# An antibody Fv against a bacterial glutaredoxin

Let's begin with the surface our binder covers. The target is a bacterial glutaredoxin, and the patch is mostly helical, with phenylalanines, leucines and alanines lying alongside acidic and basic side chains. Every structure and binding effect we discuss comes from computation, and none from measurement.

Here is the target: MADTNPVTLYTTEPCGFCTAAKSLLRERGIDYEEINLARDAAARDSLMERTGQMTFPQVLIGERPIGGFRELLALDRDGSLEKLLSAQA

And here is the starting Fv: VH: QVQLVQSGAEVKKPGSSVKVSCKASGYTFTDDDISWVRQAPGQGLEYLGYILIKYDAINYNDKFKGRVTITADKSTSTAYMELSSLRSEDTAVYYCARESNSTTSVSDMVWGQGTMVTVSS VL: DVVMTQSPLSLPVTLGQPASISCRSSQSFTSEISLYFLYWFQQRPGQSPRRLIYKASKRASGVPDRFSGSGSGTDFTLKISRVEAEDVGVYYCMQALQSPHTFGQGTKLEIK

In silico complex, binder last:
């Protein structure tokens, strides 16, 4: 059993970058929980207060907000994403 | 060797369109991003937008109000930028630039040679 | 739009002396990952720009170690420890933290 930090992806609709984020995570074989907030304005407000971000997608690794798709992609490209996902790091 | 080769200089009339090509070689085209930047004579750099080719994800500078269209042809390893409804203030050198992010090496960025677009009546 | 303000806009320097260019952002780079989106470029006369610094402080391939970048939050600095004749040109900071990506106004480095 390999322990990894959980990935939570907050999404809305329509959202092309949310689709791209899911594509990247699936391609890397990374399990994630998607929380779609398209119809939940109160939850969107709470998320913004928690993370300081107003745009989607929003990506959390464990409790750490890392940003949106561009941040996820940058971390993947330099090898840092795999390190962040490690439960033993 | 990584190269970006752009199409040649163009002279256009106001109200017309221009489409600048950017042919990539020396790397796997879909692995990296292509950005478009312009520079009016004697002025600084201005960002137009980018395409994340693998994901067909495109971002535009809203200043251009949909006058810019960025596309890529994976079969020819060529990116395109089209600017419509040209105005005299669109006179500039247009650059494409490739952002590389190899997991095994230092990230490097390569610029095309630039394409002069002159808009005059 | 995020405004990137460079200082000075004109920088005459004696050969062999240090040079320092400041870039101030209207938006704060609040985390380590946000620094991924701060760049410095050099444009020599008559040439395409080239990237000098990425991730705020990392030198791009082929860039001499006399160039260094630093900063966090809203304040960033490019330093050249000893200016050489080939360093003449215009230097730009750029943010890719928010769309649209924006450049500073440019700093023209000249040998006096």
């Amino acid at each position: 059993m390999a322990d990894t930090n959980p990935v939570t992806l907050y999404t809305t609709e329509p959202c092309g970058f949310c689709t791209a984020a899911k594509s990247l995570l699936r391609e890397r074989g990374i399990d994630y929980e998607e929380i779609n907030l398209a119809r939940d304005a109160a939850a969107r407000d709470s998320l913004m207060e928690r993370t300081g971000q107003m745009t989607f997608p929003q990506v959390l690794i464990g409790e750490r907000p890392i940003g949106g798709f561009r941040e996820l992609l940058a971390l993947d490209r330099d090898g840092s994403l795999e390190k962040l996902l490690s439960a033993q790091a | 060797q990584v190269q970006l080769v752009q199409s040649g200089a163009e002279v256009k009339k106001p109200g017309s369109s221009v489409k600048v090509s950017c042919k990539a070689s020396g790397y796997t085209f879909t692995d990296d991003d292509i950005s478009w930047v312009r520079q009016a004579p004697g002025q600084g750099l201005e960002y137009l937008g980018y395409i994340l080719i693998k994901y067909d994800a495109i971002n535009y500078n809203d200043k251009f109000k949909g006058r810019v269209t960025i596309t890529a042809d994976k079969s020819t390893s060529t990116a395109y930028m089209e600017l419509s409804s040209l105005r005299s203030e669109d006179t500039a050198v247009y650059y494409c630039a490739r952002e590389s992010n190899s997991t095994t090496s230092v990230s490097d960025m390569v610029w095309g040679q630039g394409t002069m677009v002159t808009v005059s009546s | 739009d995020v405004v990137m303000t460079q200082s000075p806009l004109s920088l005459p320097v004696t050969l062999g002396q240090p040079a320092s260019i400041s870039c101030r952002s209207s938006q704060s780079f609040t985390s380590e990952i946000s620094l991924y989106f701060l760049y410095w470029f050099q444009q020599r006369p008559g040439q395409s720009p080239r990237r000098l610094i990425y991730k705020a402080s990392k030198r791009a391939s082929g860039v001499p170690d006399r160039f260094s970048g630093s900063g966090s939050g809203t304040d960033f600095t490019l330093k050249i420890s000893r200016v050489e004749a080939e360093d003449v040109g215009v230097y730009y900071c750029m943010q890719a933290l928010q769309s649209p990506h924006t450049f500073g106004q440019g700093t023209k480095l000249e040998i006096k």

Binder residues carry HC for heavy chain or LC for light chain, and unprefixed residues belong to the target. Numbering runs sequentially along each chain. Each variant is built on the incumbent, the best design so far, and compared with it.

## HC Asn101Asp, HC Thr103Trp, LC Tyr36His, LC Leu97Glu

We start with these four replacements, and the prediction is a large regression. In the incumbent, HC Asn101 rests against Arg77, HC Thr103 grazes it, LC Tyr36 hydrogen-bonds to Asp78, and the LC Leu97 backbone bonds to Arg70. The variant cannot be placed reliably on the target, so we have no new contacts to explain the loss.

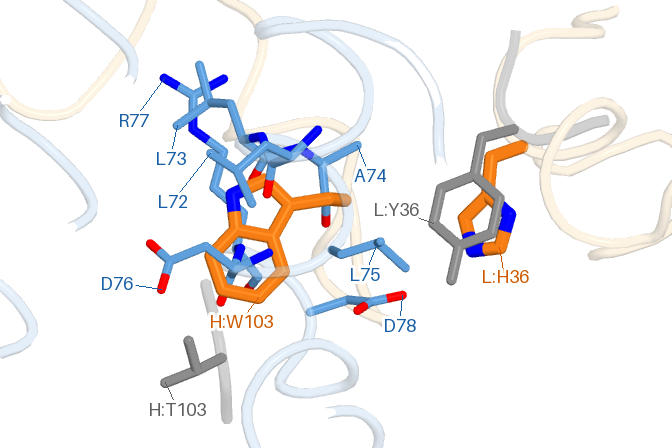
LC Tyr36His and HC Thr103Trp on the earlier pose near Arg77 and Asp78, with old side chains gray, new ones orange and target residues blue. In every panel, a dashed line is a polar contact in that particular model; the discussion ignores those that don't recur across predictions.

## HC Tyr55Leu, HC Ser102Trp, LC Phe37His, LC Leu97Asp

Taken together, these replacements appear to disfavor predicted binding strongly. HC Tyr55 normally covers Ala20, Leu24 and Phe69, while LC Phe37 lies against Arg70 and Glu71. HC Ser102 and LC Leu97 sit by Arg77 and Arg70, respectively. Altering both aromatic rings may cost packing, but no dependable pose emerges to tell us.

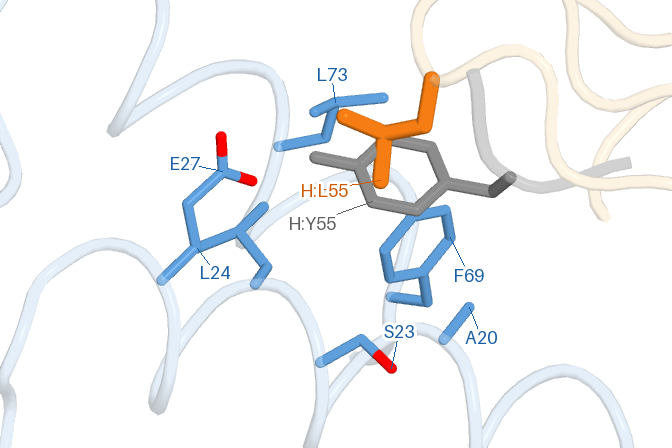
HC Tyr55Leu near Ala20, Leu24 and Phe69.

## HC Val106Tyr

With HC Val106Tyr, the binder is expected to bind much as before. The valine, in CDR-H3, has no lasting target contact, whereas the longer tyrosine reaches Arg77 and Asp78. So an added contact need not bring a gain, and we keep valine.

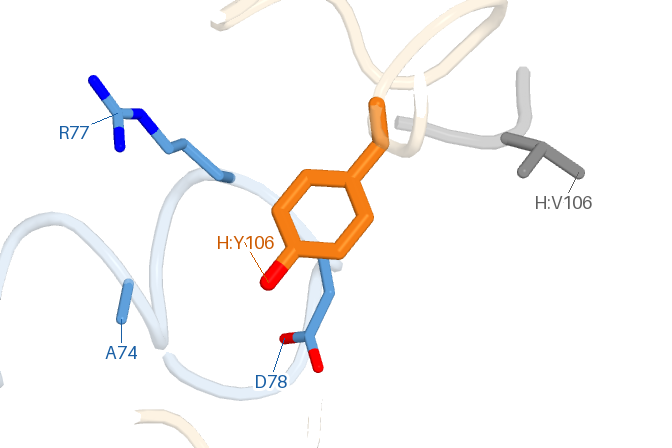
HC Val106Tyr near Arg77 and Asp78, with the old binder overlaid on the new pose.

## LC Lys55Glu

The predicted affinity conferred by LC Lys55Glu trails the incumbent's by a wide margin. This CDR-L2 lysine forms a salt bridge with Asp78, and with glutamate there, no reliable complex is found. We can infer that Asp78 wants a positive partner, since the replacement trades attraction for likely repulsion.

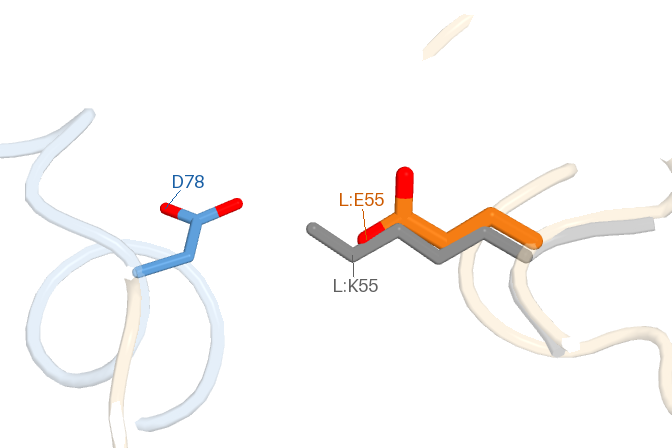
LC Lys55Glu on the earlier pose beside Asp78.

## LC Leu97Arg

If LC Leu97Arg goes ahead, the incumbent is roughly matched in modelled binding. The leucine, in CDR-L3, hydrogen-bonds to Arg70 through its backbone. The arginine loses that bond and only brushes Glu71, which suggests the bond is dispensable. Leucine stays.

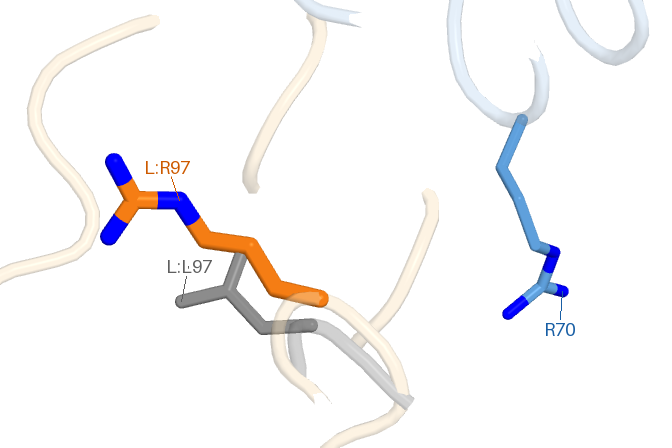
LC Leu97Arg beside Arg70.

## HC Tyr55Leu, HC Asn101Phe, LC Tyr36Phe, LC Lys55Arg

For this set, the computed result is a steep regression. The light-chain changes look conservative, yet both concern Asp78: one removes a hydrogen-bonding hydroxyl, and the other reshapes its salt-bridge partner. The heavy-chain changes alter side chains lying against Phe69 and Arg77. Without a trustworthy pose, we cannot divide the blame.

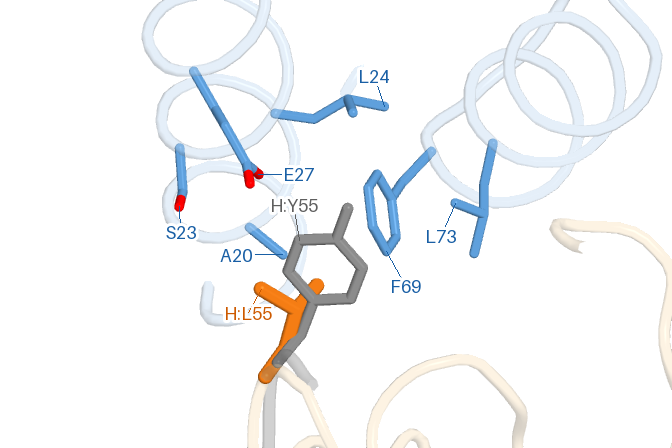
HC Tyr55Leu on the earlier pose near Ala20, Leu24 and Phe69.

## HC Lys54Leu, HC Asn101Trp, HC Ser102Glu, LC Ile33Leu

As a group, these replacements appear to weaken modelled binding greatly. HC Lys54Leu removes the charge that pairs with Glu27, the CDR-H3 changes put bulk and an acid near Arg77, and LC Ile33Leu shifts a branch that meets Glu71 and Leu75. The lost salt bridge is one plausible cause, though the variant's placement is too uncertain to check.

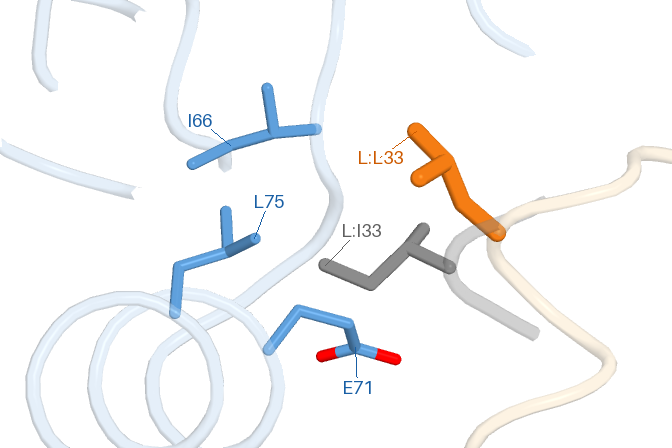
LC Ile33Leu on the earlier pose near Ile66, Glu71 and Leu75.

## HC Asn101Ser, LC Leu97Asp

With HC Asn101Ser and LC Leu97Asp, the binder is predicted to bind far less avidly. Serine shortens the side chain resting on Arg77. Aspartate might seem a natural partner for Arg70, but the existing bond there uses the backbone, so the side chain need not point toward that arginine. No clear pose results, and the cause stays open.

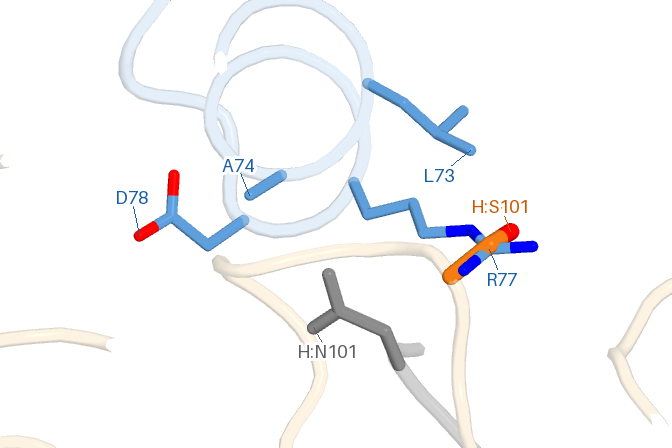
HC Asn101Ser on the earlier pose near Leu73 and Arg77.

## HC Asn101Leu, LC Tyr36Gly, LC Ala60Ser, LC Ala96Gly

The computed affinity of this variant falls far below the incumbent's. LC Tyr36Gly strips away the ring lying on Ala74 and Asp78, and LC Ala96Gly may loosen a backbone that bonds to Arg70. HC Asn101Leu changes a neighbor of Arg77, while LC Ala60 has no stable contact. We get no credible complex, and no single culprit.

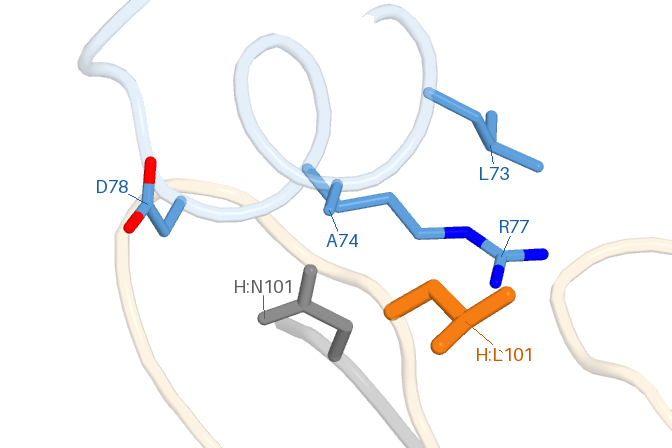
HC Asn101Leu on the earlier pose near Leu73 and Arg77.

## HC Thr103Ser

If we make HC Thr103Ser, predicted binding stays about level. Threonine and serine both just graze Arg77, so the methyl group seems to matter little. The starting design remains our incumbent.

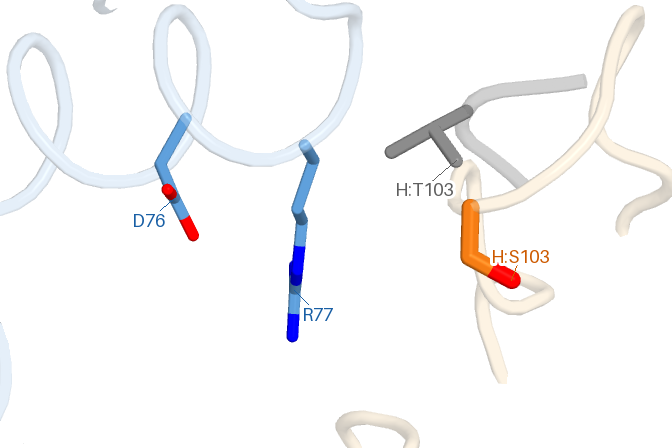
HC Thr103Ser near Asp76 and Arg77.

## LC Ser99Glu

Now LC Ser99Glu: a predicted improvement on the incumbent. The serine, in CDR-L3, makes no persistent contact. Glutamate is longer and negatively charged, and it forms a salt bridge with Arg70. As nothing else is replaced, that pairing is the likely reason, and we carry it forward.

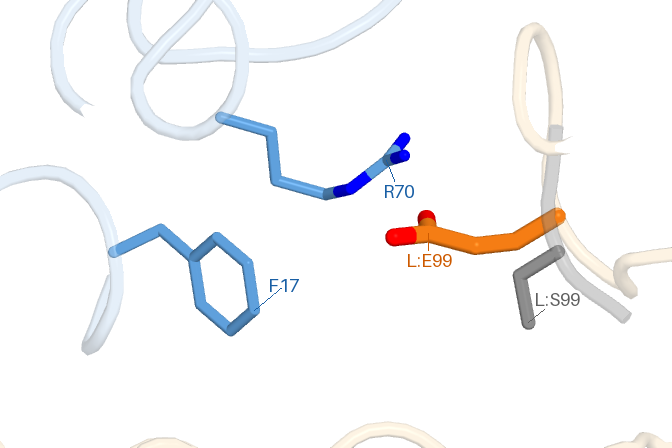
LC Ser99Glu near Phe17 and Arg70.

## HC Ala57Leu, HC Asn101Leu

Taken as a pair, HC Ala57Leu and HC Asn101Leu appear to favor computed binding. In CDR-H2, alanine touches Phe17, while leucine covers Gly16 too. In CDR-H3, leucine keeps the packing against Arg77 but gives up a hydrogen bond that asparagine makes to it in the incumbent. Elsewhere, HC Tyr50 leaves Phe17, and HC Tyr55 leaves Ser23 and Leu24. Better nonpolar burial may outweigh those losses, though neither leucine can take sole credit. Both join the incumbent.

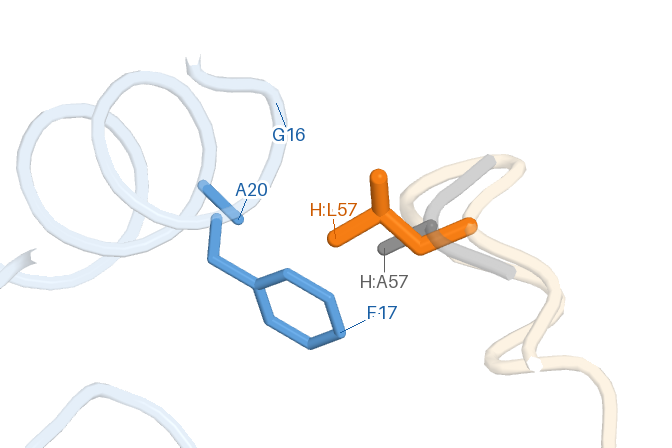
HC Ala57Leu near Gly16, Phe17 and Ala20.

## HC Asp33Glu, HC Thr104Glu, LC Glu32Leu, LC Ile33Val

With these four replacements, the binder may well bind more avidly, according to the prediction. HC Asp33 pairs with Arg77, but the longer HC Glu33 pairs with Arg70, and the unchanged HC Glu99 takes up the salt bridge to Arg77. HC Glu104 reaches Arg77 and Asp78, which threonine does not, although this brings like charges close. LC Val33 keeps Glu71 and Leu75 but loses the incumbent's contact with Ile66. LC position 32 has no consistent contact either way.

Around them, HC Tyr50 settles against Arg70, HC Leu101 leaves Arg77, and LC Ala96 and LC His101 lose hydrogen bonds to Arg70. The gain may come from rearranging acids around both arginines. We keep all four.

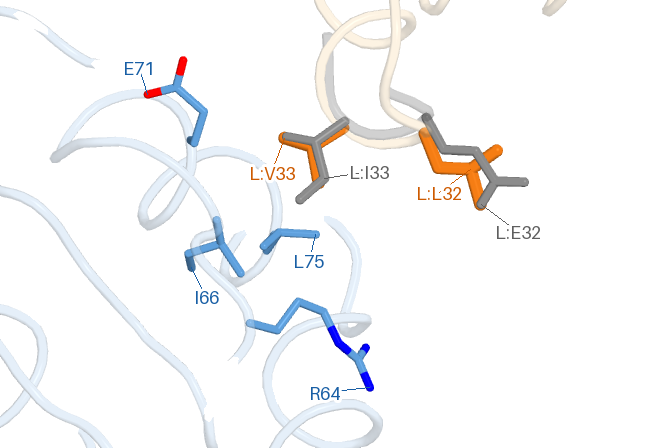
LC Ile33Val and LC Glu32Leu near Arg64, Ile66, Glu71 and Leu75.

## HC Leu52Asp, HC Lys54Tyr, HC Ser100Gln, HC Glu104Val

The affinity expected from this set lags far behind the incumbent's. HC Leu52 lies against Phe69, whereas aspartate merely skims Leu73. HC Lys54Tyr reduces the Glu27 salt bridge to a hydrogen bond. HC Gln100 loses the backbone bond to Arg77, HC Val104 loses Arg77 and Asp78, and HC Glu99 no longer packs against Arg77. Light-chain gains at Arg64, Arg70 and Leu84 apparently cannot offset the lost packing and charge pairing.

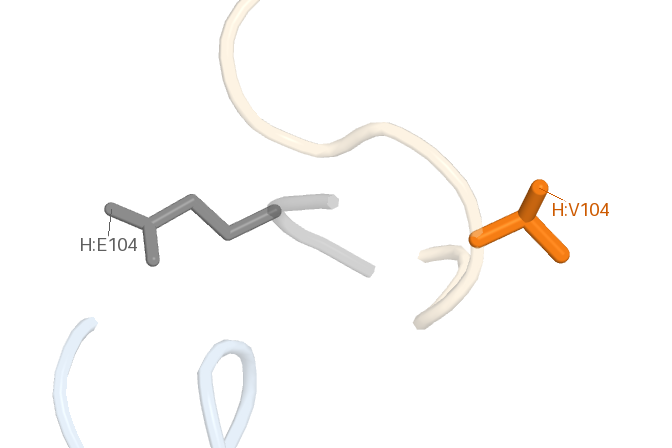
HC Glu104Val, with the old binder overlaid on the new pose and no target residue near enough to draw.

## HC Ser102Ala, HC Glu104Val

If HC Ser102Ala and HC Glu104Val go ahead, the incumbent remains the better predicted binder. Alanine loses serine's faint touch on Arg77, and valine only brushes Arg77, Asp78 and Gly79. New packing by HC Leu57 on Phe69 and HC Leu101 on Leu73 and Arg77 does not compensate. Glutamate's reach and charge may matter, but this replacement is never tested alone.

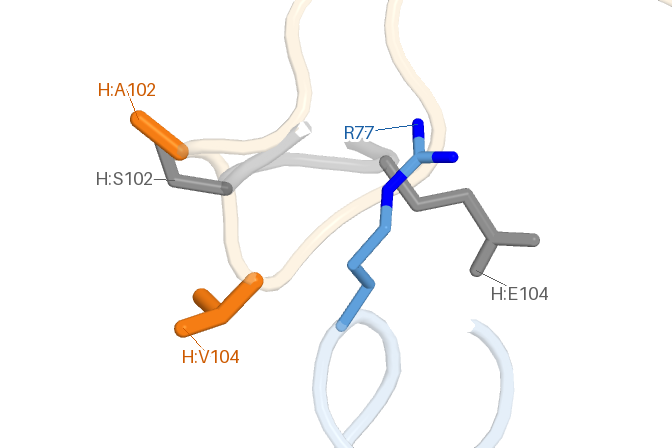
HC Glu104Val and HC Ser102Ala near Arg77, with the old binder overlaid on the new pose.

## LC Val33Ile

For LC Val33Ile, the prediction is essentially no change. Restoring isoleucine in CDR-L1 regains Ile66 while keeping Glu71 and Leu75. Either branched side chain seems adequate, and valine stays.

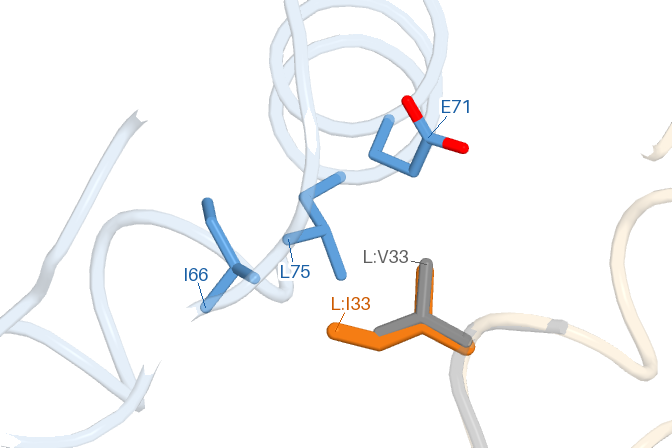
LC Val33Ile near Ile66, Glu71 and Leu75.

## The overall design and what the target wants

Our best design carries LC Ser99Glu, HC Ala57Leu, HC Asn101Leu, HC Asp33Glu, HC Thr104Glu, LC Glu32Leu and LC Ile33Val. It is predicted to bind far better than the start, with a confidently modelled interface.

Here is its sequence: VH: QVQLVQSGAEVKKPGSSVKVSCKASGYTFTDDEISWVRQAPGQGLEYLGYILIKYDLINYNDKFKGRVTITADKSTSTAYMELSSLRSEDTAVYYCARESLSTESVSDMVWGQGTMVTVSS VL: DVVMTQSPLSLPVTLGQPASISCRSSQSFTSLVSLYFLYWFQQRPGQSPRRLIYKASKRASGVPDRFSGSGSGTDFTLKISRVEAEDVGVYYCMQALQEPHTFGQGTKLEIK

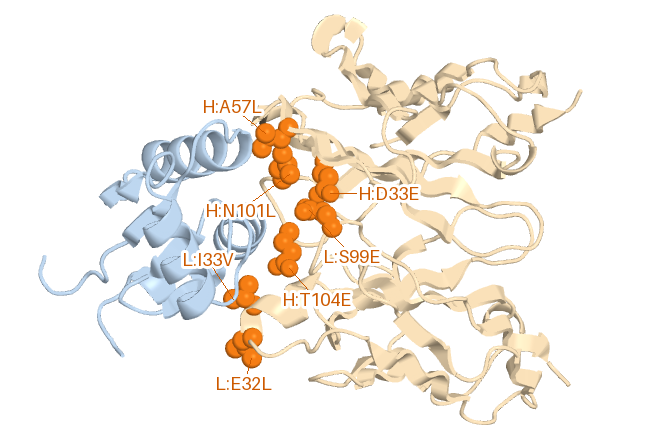
The whole final complex, with the target pale blue, the binder pale orange and side chains that differ from the start as orange spheres.

So what do the predictions favor? First, acids facing the target's arginines: HC Glu33 at Arg70, and HC Glu99 and HC Glu104 at Arg77, supported by backbone bonds from HC Ser100 and HC Thr103. LC Glu99 helps when introduced, although its salt bridge is not among the final contacts. Second, lysines facing the target's acids: HC Lys54 at Glu27 and LC Lys55 at Asp78, with LC Tyr36 hydrogen-bonding to Asp78 and Ser80.

Third, they favor nonpolar and aromatic cover. HC Tyr50, HC Leu52, HC Tyr55 and HC Leu57 spread over the Phe17 and Phe69 patch, while LC Val33 and LC Phe37 lie along Glu71, Ala74 and Leu75.

The clearest thing to avoid is an acid at LC position 55. Combined variants also caution, less directly, against removing the interface aromatics, putting charge against Phe69, or giving up HC Lys54 or HC Glu104. And extra contact alone, as HC Val106Tyr and LC Val33Ile show, need not improve predicted binding.